How a three-helix minibinder meets a helical, positively charged surface

The surface this binder covers is mostly helical. It mixes small and greasy side chains with several positively charged ones, and a loop beside it offers an exposed phenylalanine. The target is a DUF1016 N-terminal domain-containing protein from Pseudomonadota, and the binder is a minibinder of 67 residues. Everything here, structures and binding outcomes alike, is computed; nothing is measured at the bench.

Target sequence: MGAFNGCLAMKKPGTALTPRTAAPVDNSADALYAQIHDVLQQARRQAKRSINQTMVQAYWQVGKLIVEHEQGGEDRAAYGANTLQLLADRLGQEFGRGFSAPNLRNFRQFFLTYTQEEICYTPCSELGWSHFRLLMRVADPAARQWYAREAVSQTWSVAALDRQISTLSPSITSACSPARTRQL
Starting binder sequence: SLTALADELAEFSGLLSDDDRDWLQQSQIYLRVAEKSGELDDEVRRILRIAFDYFSEQIAEAEEEAQ

In silico complex, binder last:
């Protein structure tokens, strides 16, 4: 609940309109259309970002709760052994897809991999959950940050990010740091 | 409802881009959680409607192109 408030005022939009100094052509209505289209596209991107940020923050908080429960459970070790599966069964019944035991383990790893502040700022604030799921496969934090920046700057789809990470395997999957950007 | 609309759009999600399909899935999860809590902010509802209307148009365009 209060968790996603931490991202709502992270940065102001970077809107810059270049003055049109070129000679006007019969495209003046086309120029107006392009400007209106850009405004509408910015609105659509903001809407998508808002939901992505909300869900990413929620999954991070779920991961935090799971880890804190496990740590408290160390004093009562045996009782927590199948808690994650029981939780997944109940959440799946109530909320449907998205809360399977593998996904709950991914949420736990997400909390362990990223700070809340980190997911609130660029590049991570521009990413959705499926991008983070792939990024967590990259063990080296510096490489992980590089892939996040590239995914945002190059507007990589989830599939494109998957290909980029997989192309650099095994060096990526063996916790090796990529020394420099590879062009693919 | 928005949940029903999202579920309907998901049946045609193969006609959406990979990123839009992924985002629609996250929106479905959000809506189910919001319904159980009984809270769906009017501003978020409006945001989701705008995005879903856009997806409907993308699906209709893709269906028309396939004919």
């Amino acid at each position: 609940m209060g968790a996603f408030n931490g991202c709502l005022a992270m940065k102001k939009p970077g809107t810059a309109l270049t003055p049109r100094t070129a000679a006007p052509v019969d495209n003046s209505a086309d120029a107006l259309y392009a400007q209106i289209h850009d405004v509408l596209q910015q609105a659509r991107r903001q809407a998508k970002r808002s939901i992505n940020q909300t869900m990413v923050q929620a999954y991070w908080q779920v991961g935090k709760l799971i880890v804190e429960h496990e740590q408290g459970g160390e004093d009562r070790a045996a009782y927590g052994a199948n808690t994650l599966q029981l939780l997944a069964d109940r959440l799946g019944q109530e909320f449907g897809r998205g809360f399977s035991a593998p996904n709950l383990r991914n949420f736990r790893q997400f909390f362990l991999t990223y700070t809340q502040e980190e997911i609130c700022y660029t590049p991570c604030s521009e990413l959705g959950w499926s991008h983070f799921r792939l990024l967590m496969r990259v063990a080296d934090p510096a490489a992980r940050q590089w892939y996040a920046r590239e995914a945002v700057s190059q507007t990589w789809s989830v599939a494109a990010l998957d290909r980029q990470i997989s192309t650099l395997s095994p060096s990526i999957t063996s916790a090796c740091s990529p020394a420099r950007t590879r062009q693919l | 409802s928005l949940t029903a609309l999202a579920d309907e759009l998901a049946e045609f999600s193969g006609l959406l881009s990979d990123d839009d399909r992924d985002w629609l899935q996250q929106s479905q999860i959000y809506l189910r959680v919001a319904e159980k809590s009984g809270e769906l902010d009017d501003e978020v509802r409006r945001i989701l409607r705008i995005a879903f209307d856009y997806f409907s148009e993308q699906i209709a365009e893709a269906e028309e192109e396939a004919q």

In the starting model, the binder lays its second and third helices on the target. On helix 2, the binder's Trp23 covers the target's Lys48 and Ile51, Gln26 hydrogen-bonds to Tyr59, Ile29 rests on Met55 and Phe99, and Arg32 lies against Phe95. Near the start of that helix, Asp19 and Asp22 reach Val158 and Ser130, while Asp20 forms a salt bridge with Lys48. On helix 3, Tyr54 sits against Arg44. Each mutant below is compared with the running best, which at first is this starting design.

1. Does lysine in place of Arg32 make this binder stickier to the target? No, about equally sticky, by the prediction, so the starting design stays the running best. Position 32 is on the binder's helix 2, where arginine lies against the target's Phe95. Lysine does the same in the model. Both are long and positively charged, which probably explains why the swap costs little here.

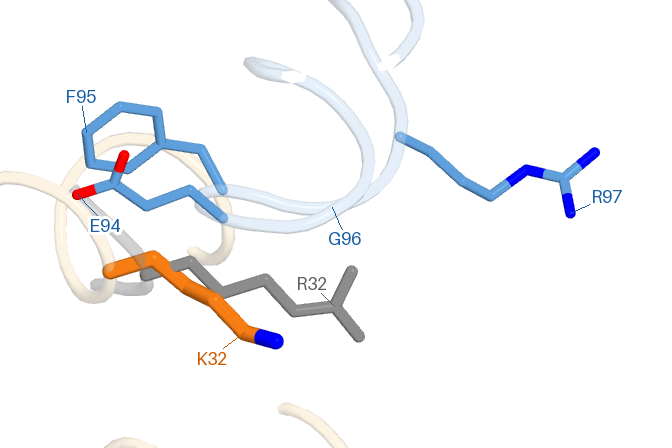
Lysine in place of the binder's Arg32, near the target's Glu94, Phe95 and Arg97; the old side chain is gray, the new one orange and the target's residues blue. These views use one predicted model apiece and draw its polar contacts as dashes; the text counts only contacts that most of the models share.

2. Is binding to the target worse or better with serine in place of Trp23 and arginine in place of Tyr54? Worse, the model predicts, and neither mutation is kept. Trp23, on helix 2, covers the target's Lys48 and Ile51 and hydrogen-bonds to the backbone of Lys48; Tyr54, on helix 3, rests on Arg44. The mutant's pose is too uncertain to read new contacts from. Serine is probably too small to replace the tryptophan's greasy cover, but the two mutations come together, so the blame cannot be divided.

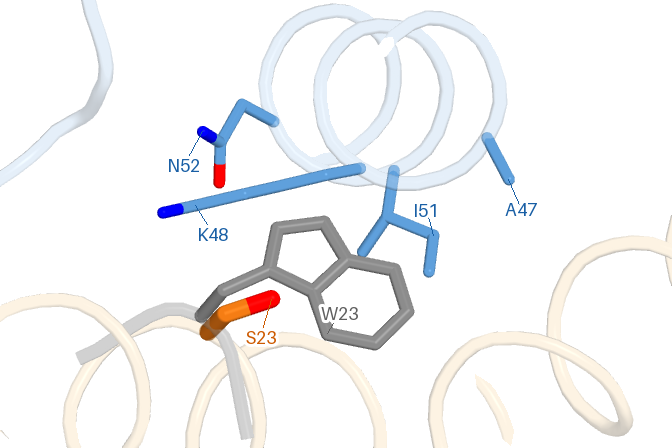
Serine in place of the binder's Trp23, near the target's Ala47, Lys48, Ile51 and Asn52.

3. Were the binder to carry lysine in place of Ile29 and tryptophan in place of Tyr54, how would it fare against the target relative to the running best? Likely worse, so the starting design still stands. Ile29, on helix 2, nestles against the target's Met55 and Phe99. Again the mutant's pose is not dependable. A likely reason is that lysine puts a charge where the target offers greasy side chains, though the change at position 54 may share the blame.

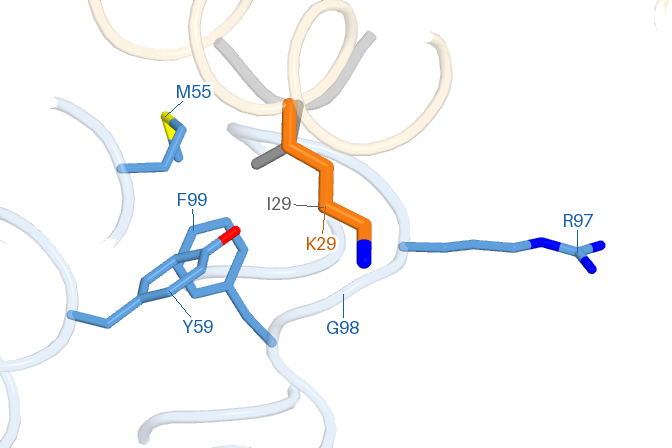
Lysine in place of the binder's Ile29, near the target's Met55, Tyr59 and Phe99.

4. Does valine in place of Ala51 make this binder stickier to the target? Yes, stickier, according to the prediction, and this mutant becomes the running best. Position 51 is on helix 3, where alanine makes no steady contact with the target. Valine reaches the target's Lys48, probably because it is larger. Elsewhere, the binder's Val33 gains Phe99 while Tyr30 loses Ile51.

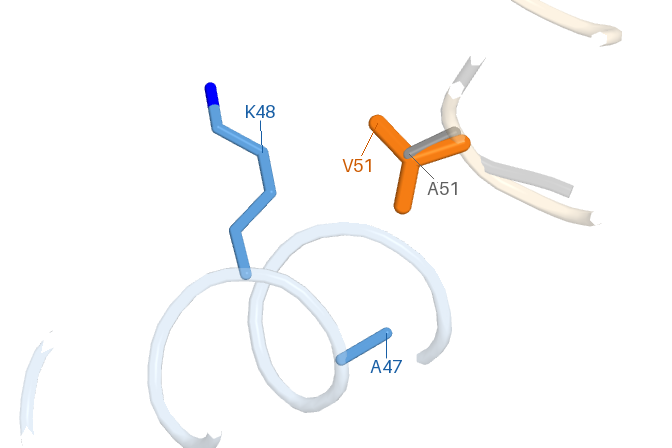
Valine in place of the binder's Ala51, near the target's Ala47 and Lys48.

5. Is binding to the target worse or better with glutamine in place of Asp22? Worse, by the prediction, so the mutation is dropped. Asp22 sits on helix 2 and hydrogen-bonds to the target's Ser130. Glutamine keeps that bond and also rests against the serine, so on paper it gives up nothing. The contacts do not explain this result.

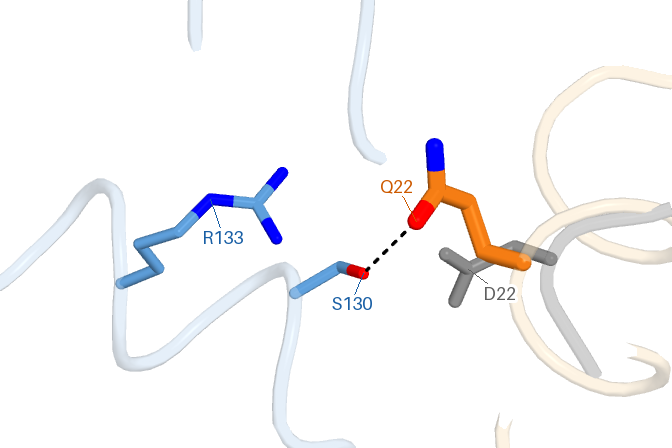
Glutamine in place of the binder's Asp22, near the target's Ser130 and Arg133.

6. Were the binder to carry histidine in place of Asp22, how would it fare against the target relative to the running best? Likely far better, and histidine is carried forward. The aspartate's hydrogen bond to Ser130 goes, but histidine lies against both Ser130 and Val158. Its ring probably offers more surface for Val158, a contact that neither aspartate nor glutamine makes. The rest of the interface shifts too: the binder's Ile50 gains Ala43 and Arg44 and Tyr30 regains Ile51, while Asp20 loses its salt bridge with Lys48 and Trp23 loses part of its hold.

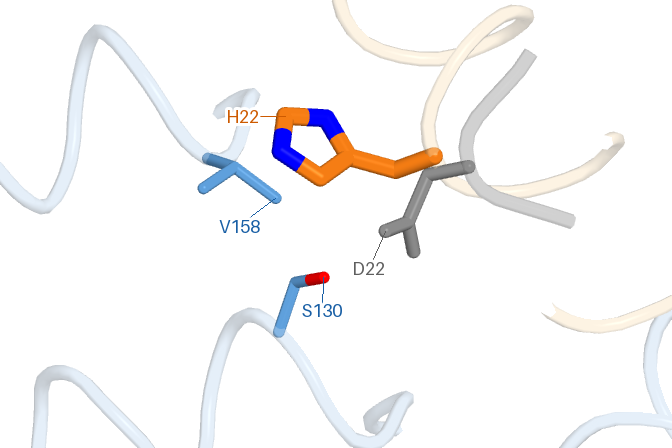
Histidine in place of the binder's Asp22, near the target's Ser130 and Val158.

7. Does glutamine in place of Arg49 make this binder stickier to the target? No, about equally sticky, the model suggests, so the histidine mutant remains the running best. Position 49 is on helix 3, and neither side chain makes steady contact with the target. That probably explains the flat result. The one gain listed, a hydrogen bond from the binder's His22 to Ser130, brings no visible benefit.

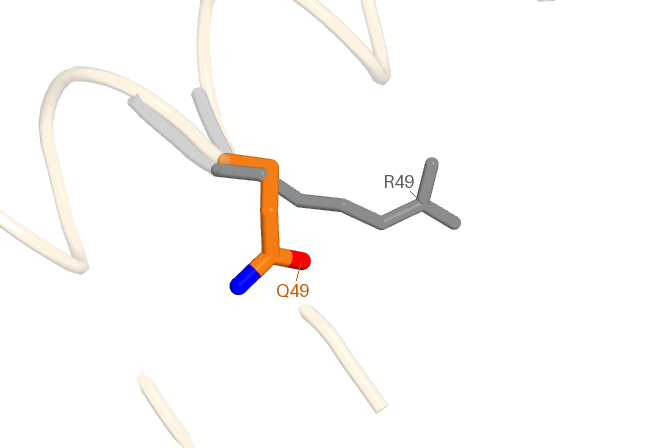
Glutamine in place of the binder's Arg49, with no target residue close enough to be drawn.

8. Is binding to the target worse or better with asparagine in place of Gln26? Far worse, by the prediction, and Gln26 stays. It sits on helix 2, hydrogen-bonds to the target's Tyr59 and rests against both Tyr59 and Trp129. Asparagine carries the same amide on a shorter side chain, so it probably falls short of these partners. The mutant has no dependable pose in which to check that.

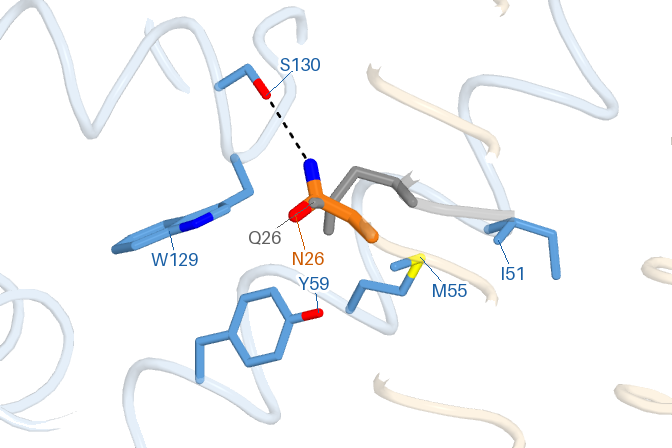
Asparagine in place of the binder's Gln26, near the target's Met55, Tyr59, Trp129 and Ser130.

9. Were the binder to carry isoleucine in place of Asp41, how would it fare against the target relative to the running best? Likely far worse, so the mutation is not kept. Position 41 lies in the loop between helices 2 and 3 and has no steady target contact with either residue. Around it, the binder's Ile50 loses Ala43 and Ala47 and Val51 loses Ile51, yet Asp20 and Trp23 regain their contacts with Lys48. With losses and gains this mixed, the size of the drop is unexplained.

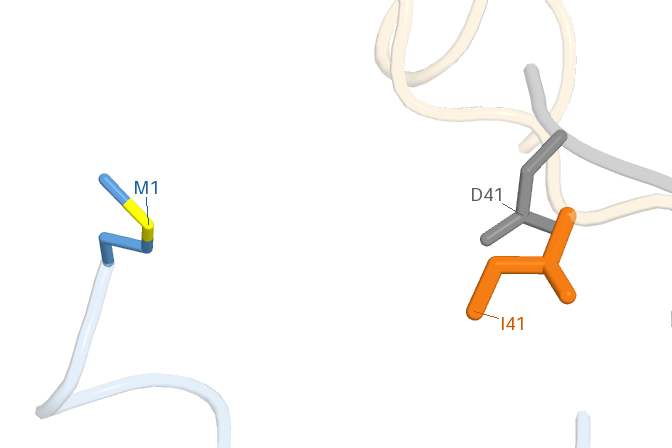
Isoleucine in place of the binder's Asp41, near the target's Met1.

10. Does the pair of mutations methionine in place of Glu39 and arginine in place of Tyr54 make this binder stickier to the target? No, less sticky, by the prediction, and both are dropped. Glu39, in the loop, only grazes the target's Met1, and methionine makes no steady contact. At position 54 on helix 3, arginine still rests on the target's Arg44, but now positive charge faces positive charge. That repulsion is a plausible reason, although the pair is not separated here.

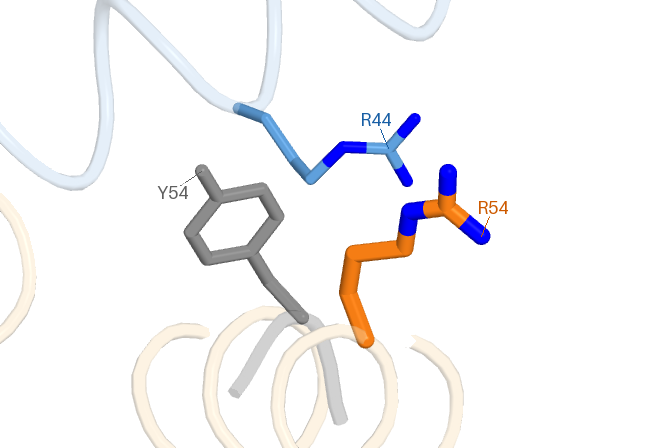
Arginine in place of the binder's Tyr54, near the target's Arg44.

11. Is binding to the target worse or better with phenylalanine in place of Val44? Worse, the model predicts, so valine stays. Position 44 is at the start of helix 3, where valine makes no steady target contact. Phenylalanine does find partners: Ser50, Ile51 and Thr54. But the binder's Ile47 loses Ile51, and Ile50 loses Ala43 and Arg44. The bulky ring probably gains its own contacts at its neighbours' expense.

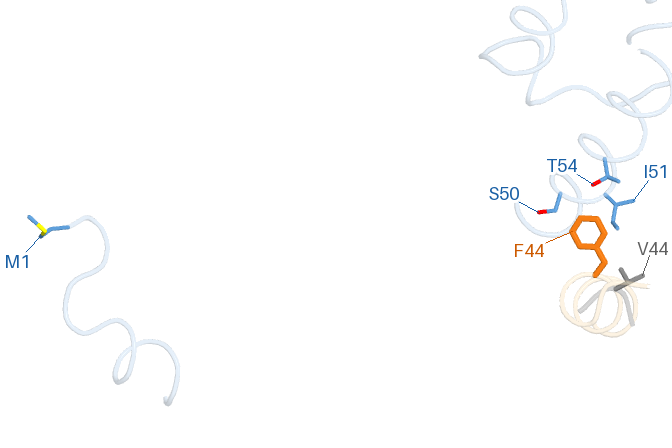
Phenylalanine in place of the binder's Val44, near the target's Ser50, Ile51 and Thr54.

12. Were the binder to carry leucine in place of Ala34, how would it fare against the target relative to the running best? Likely worse, and alanine is retained. Position 34 is on helix 2, and neither residue steadily touches the target. The binder's Lys36 loses Glu94 and Ile50 loses Ala43 and Ala47, while Asp18 and Asp20 gain partners. Leucine's extra bulk may disturb how the binder sits, but the contacts do not settle it.

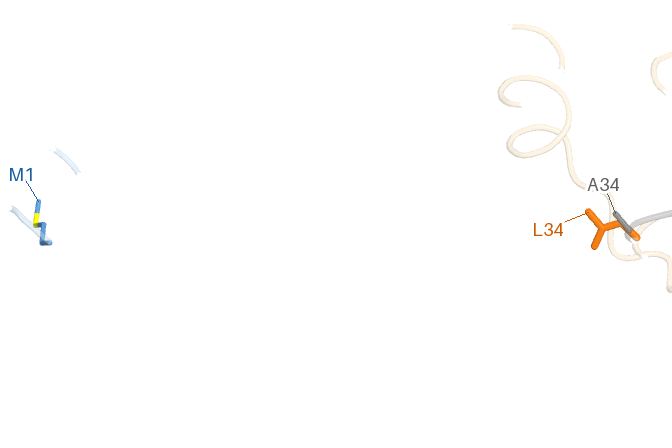
Leucine in place of the binder's Ala34, near the target's Met1.

13. Does the pair of mutations glutamine in place of Asp19 and lysine in place of Arg32 make this binder stickier to the target? No, far less sticky, by the prediction, and neither is kept. Asp19, early in helix 2, rests on the target's Ser157, and its side chain hydrogen-bonds to the backbone of Val158; glutamine holds neither contact. In the running best, Arg32 also hydrogen-bonds to the backbone of Phe95, and lysine keeps only the contact with the ring. Lost hydrogen bonds probably matter, but this mutant cannot say which counts more.

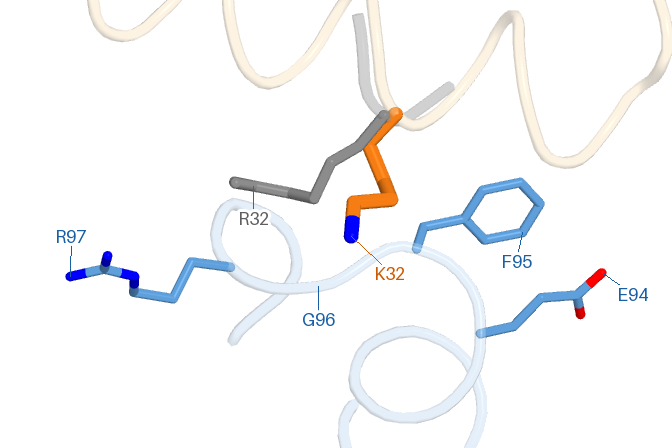
Lysine in place of the binder's Arg32, in the mutant that also changes Asp19, near the target's Glu94, Phe95 and Arg97.

14. Is binding to the target worse or better with asparagine in place of Tyr54? Far worse, according to the model, so tyrosine stays. Asparagine still touches the target's Arg44, but it is small and has no aromatic ring to lay against it, which is probably the main loss. The binder's Ile47 and Ile50 also give up contacts with Ile51, Ala43 and Arg44. New contacts from Asp18 and Asp20 do not make up for it.

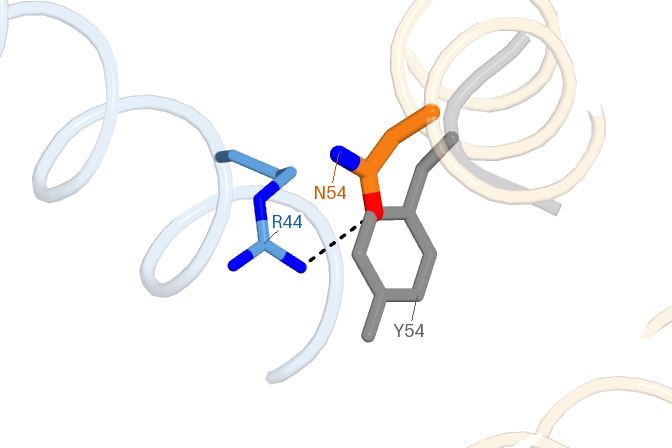
Asparagine in place of the binder's Tyr54, near the target's Arg44.

15. Were the binder to carry lysine in place of Arg32 as its only mutation, how would it fare against the target relative to the running best? Likely far worse, so arginine stays. The same swap is predicted to be neutral in the starting design, where Arg32 has no hydrogen bond to lose. Here it has one, to the backbone of Phe95, and lysine does not keep it. That is a plausible reason for the difference, though Ile47 and Ile50 also lose contacts in this mutant.

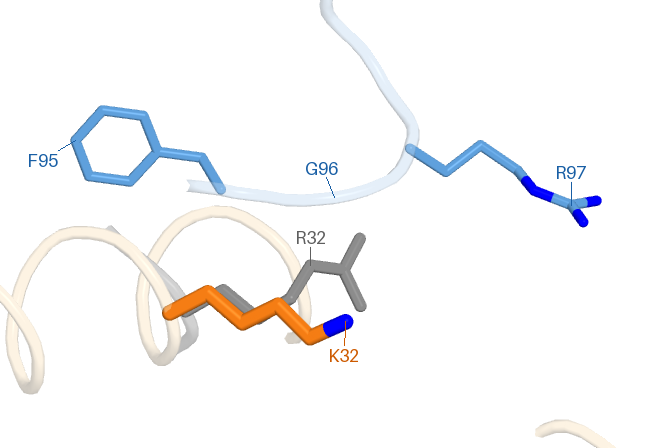
Lysine in place of the binder's Arg32 as the only mutation, near the target's Phe95, Gly96 and Arg97.

16. Does the pair of mutations arginine in place of Asp41 and leucine in place of Ile50 make this binder stickier to the target? No, less sticky, the prediction says, and both are set aside. Ile50, on helix 3, lies against the target's Ala43, Arg44 and Ala47; leucine makes no steady contact there. Leucine is the same size but branches differently, so it probably fits this spot less well. Arginine in the loop touches nothing steadily, yet its share of the loss stays unknown.

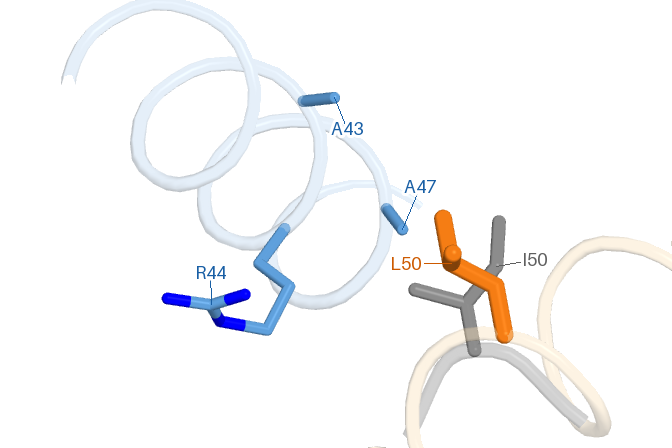
Leucine in place of the binder's Ile50, near the target's Ala43, Arg44 and Ala47.

17. Is binding to the target worse or better with glutamate in place of Asp18 and leucine in place of Trp23? Better, by the prediction, and this mutant becomes the running best. Both positions are on helix 2. Glutamate, like aspartate, only brushes the target near Ala159, and leucine keeps the contact with Lys48. The binder's Val51 and Tyr54 now reach Lys48 as well, perhaps because the smaller leucine leaves them room. The mutations come as a pair, so neither earns the credit alone.

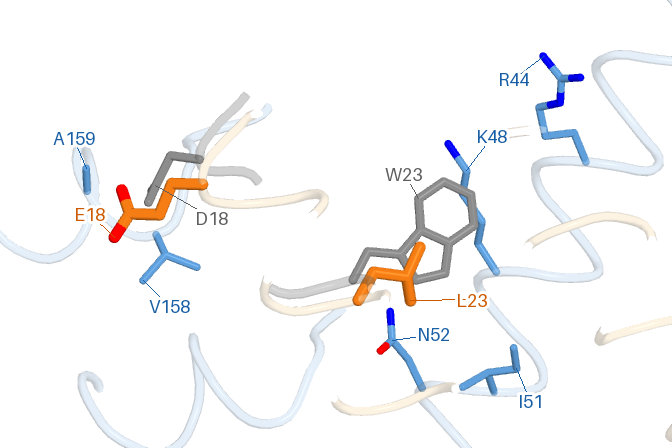
Glutamate in place of the binder's Asp18 and leucine in place of Trp23, near the target's Lys48, Ile51, Val158 and Ala159.

18. Were the binder to carry isoleucine in place of Val33, how would it fare against the target relative to the running best? Likely on par, so valine stays. Position 33 is on helix 2, where valine sits at the edge of contact with the target's Phe95 and Phe99. Isoleucine settles against Met55 and Phe95 instead. Both are greasy and similar in shape, which probably explains the small effect.

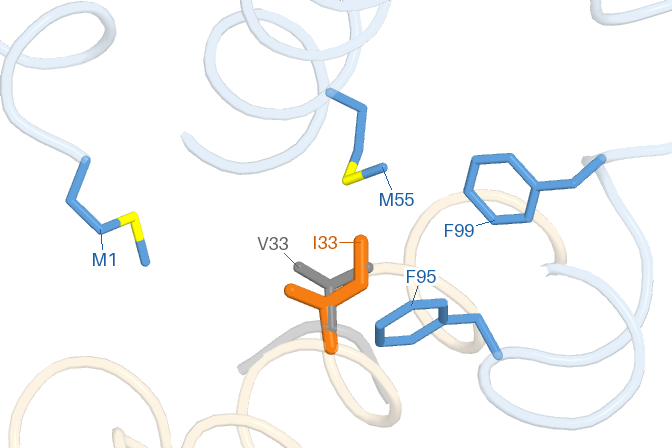
Isoleucine in place of the binder's Val33, near the target's Met55, Phe95 and Phe99.

The overall best is therefore the mutant with glutamate at 18 and leucine at 23, which also carries histidine at 22 and valine at 51. It is predicted to bind far better than the starting design.

Final binder sequence: SLTALADELAEFSGLLSEDDRHLLQQSQIYLRVAEKSGELDDEVRRILRIVFDYFSEQIAEAEEEAQ

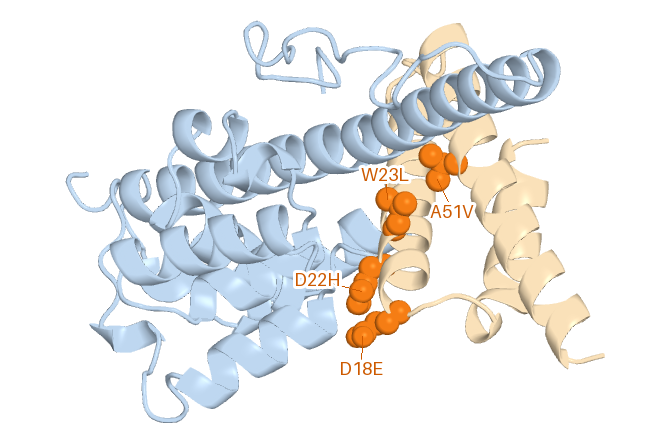
The whole final complex, with the target in pale blue, the binder in pale orange and the side chains that differ from the start as orange spheres.

What does this target want from a binder? The predictions favor a helix 2 that carries polar groups at chosen points and greasy ones between them. Position 22 favors histidine, which reaches Ser130 and Val158, over aspartate or glutamine. Position 26 needs the full length of glutamine to meet Tyr59. Position 32 favors arginine once it can hydrogen-bond to the backbone beside Phe95; lysine is harmless only where that bond is absent. Position 29 appears to want a greasy residue for Met55 and Phe99, and position 19 an aspartate for Ser157 and Val158, but both were tested only alongside other mutations.

On helix 3, position 54 favors tyrosine against Arg44. Asparagine fails there by itself, while arginine and tryptophan do poorly only in company. Valine at 51 helps to cover Lys48, and isoleucine at 50 looks preferable to leucine, with the same caution about pairing. At position 23, leucine does well alongside glutamate at 18, whereas serine does poorly alongside a change at 54, so a greasy side chain seems the safer choice.

The predictions also advise against adding bulk at positions 34 and 44 and against replacing Asp41 with isoleucine, even though those sites have little or no steady contact at the outset. Positions 33 and 49 tolerate the one swap tried at each. Finally, a new contact is not a benefit in itself: the salt bridge between the binder's Asp20 and the target's Lys48 returns in several mutants that are predicted to bind worse. What matters is whether the interface as a whole holds together.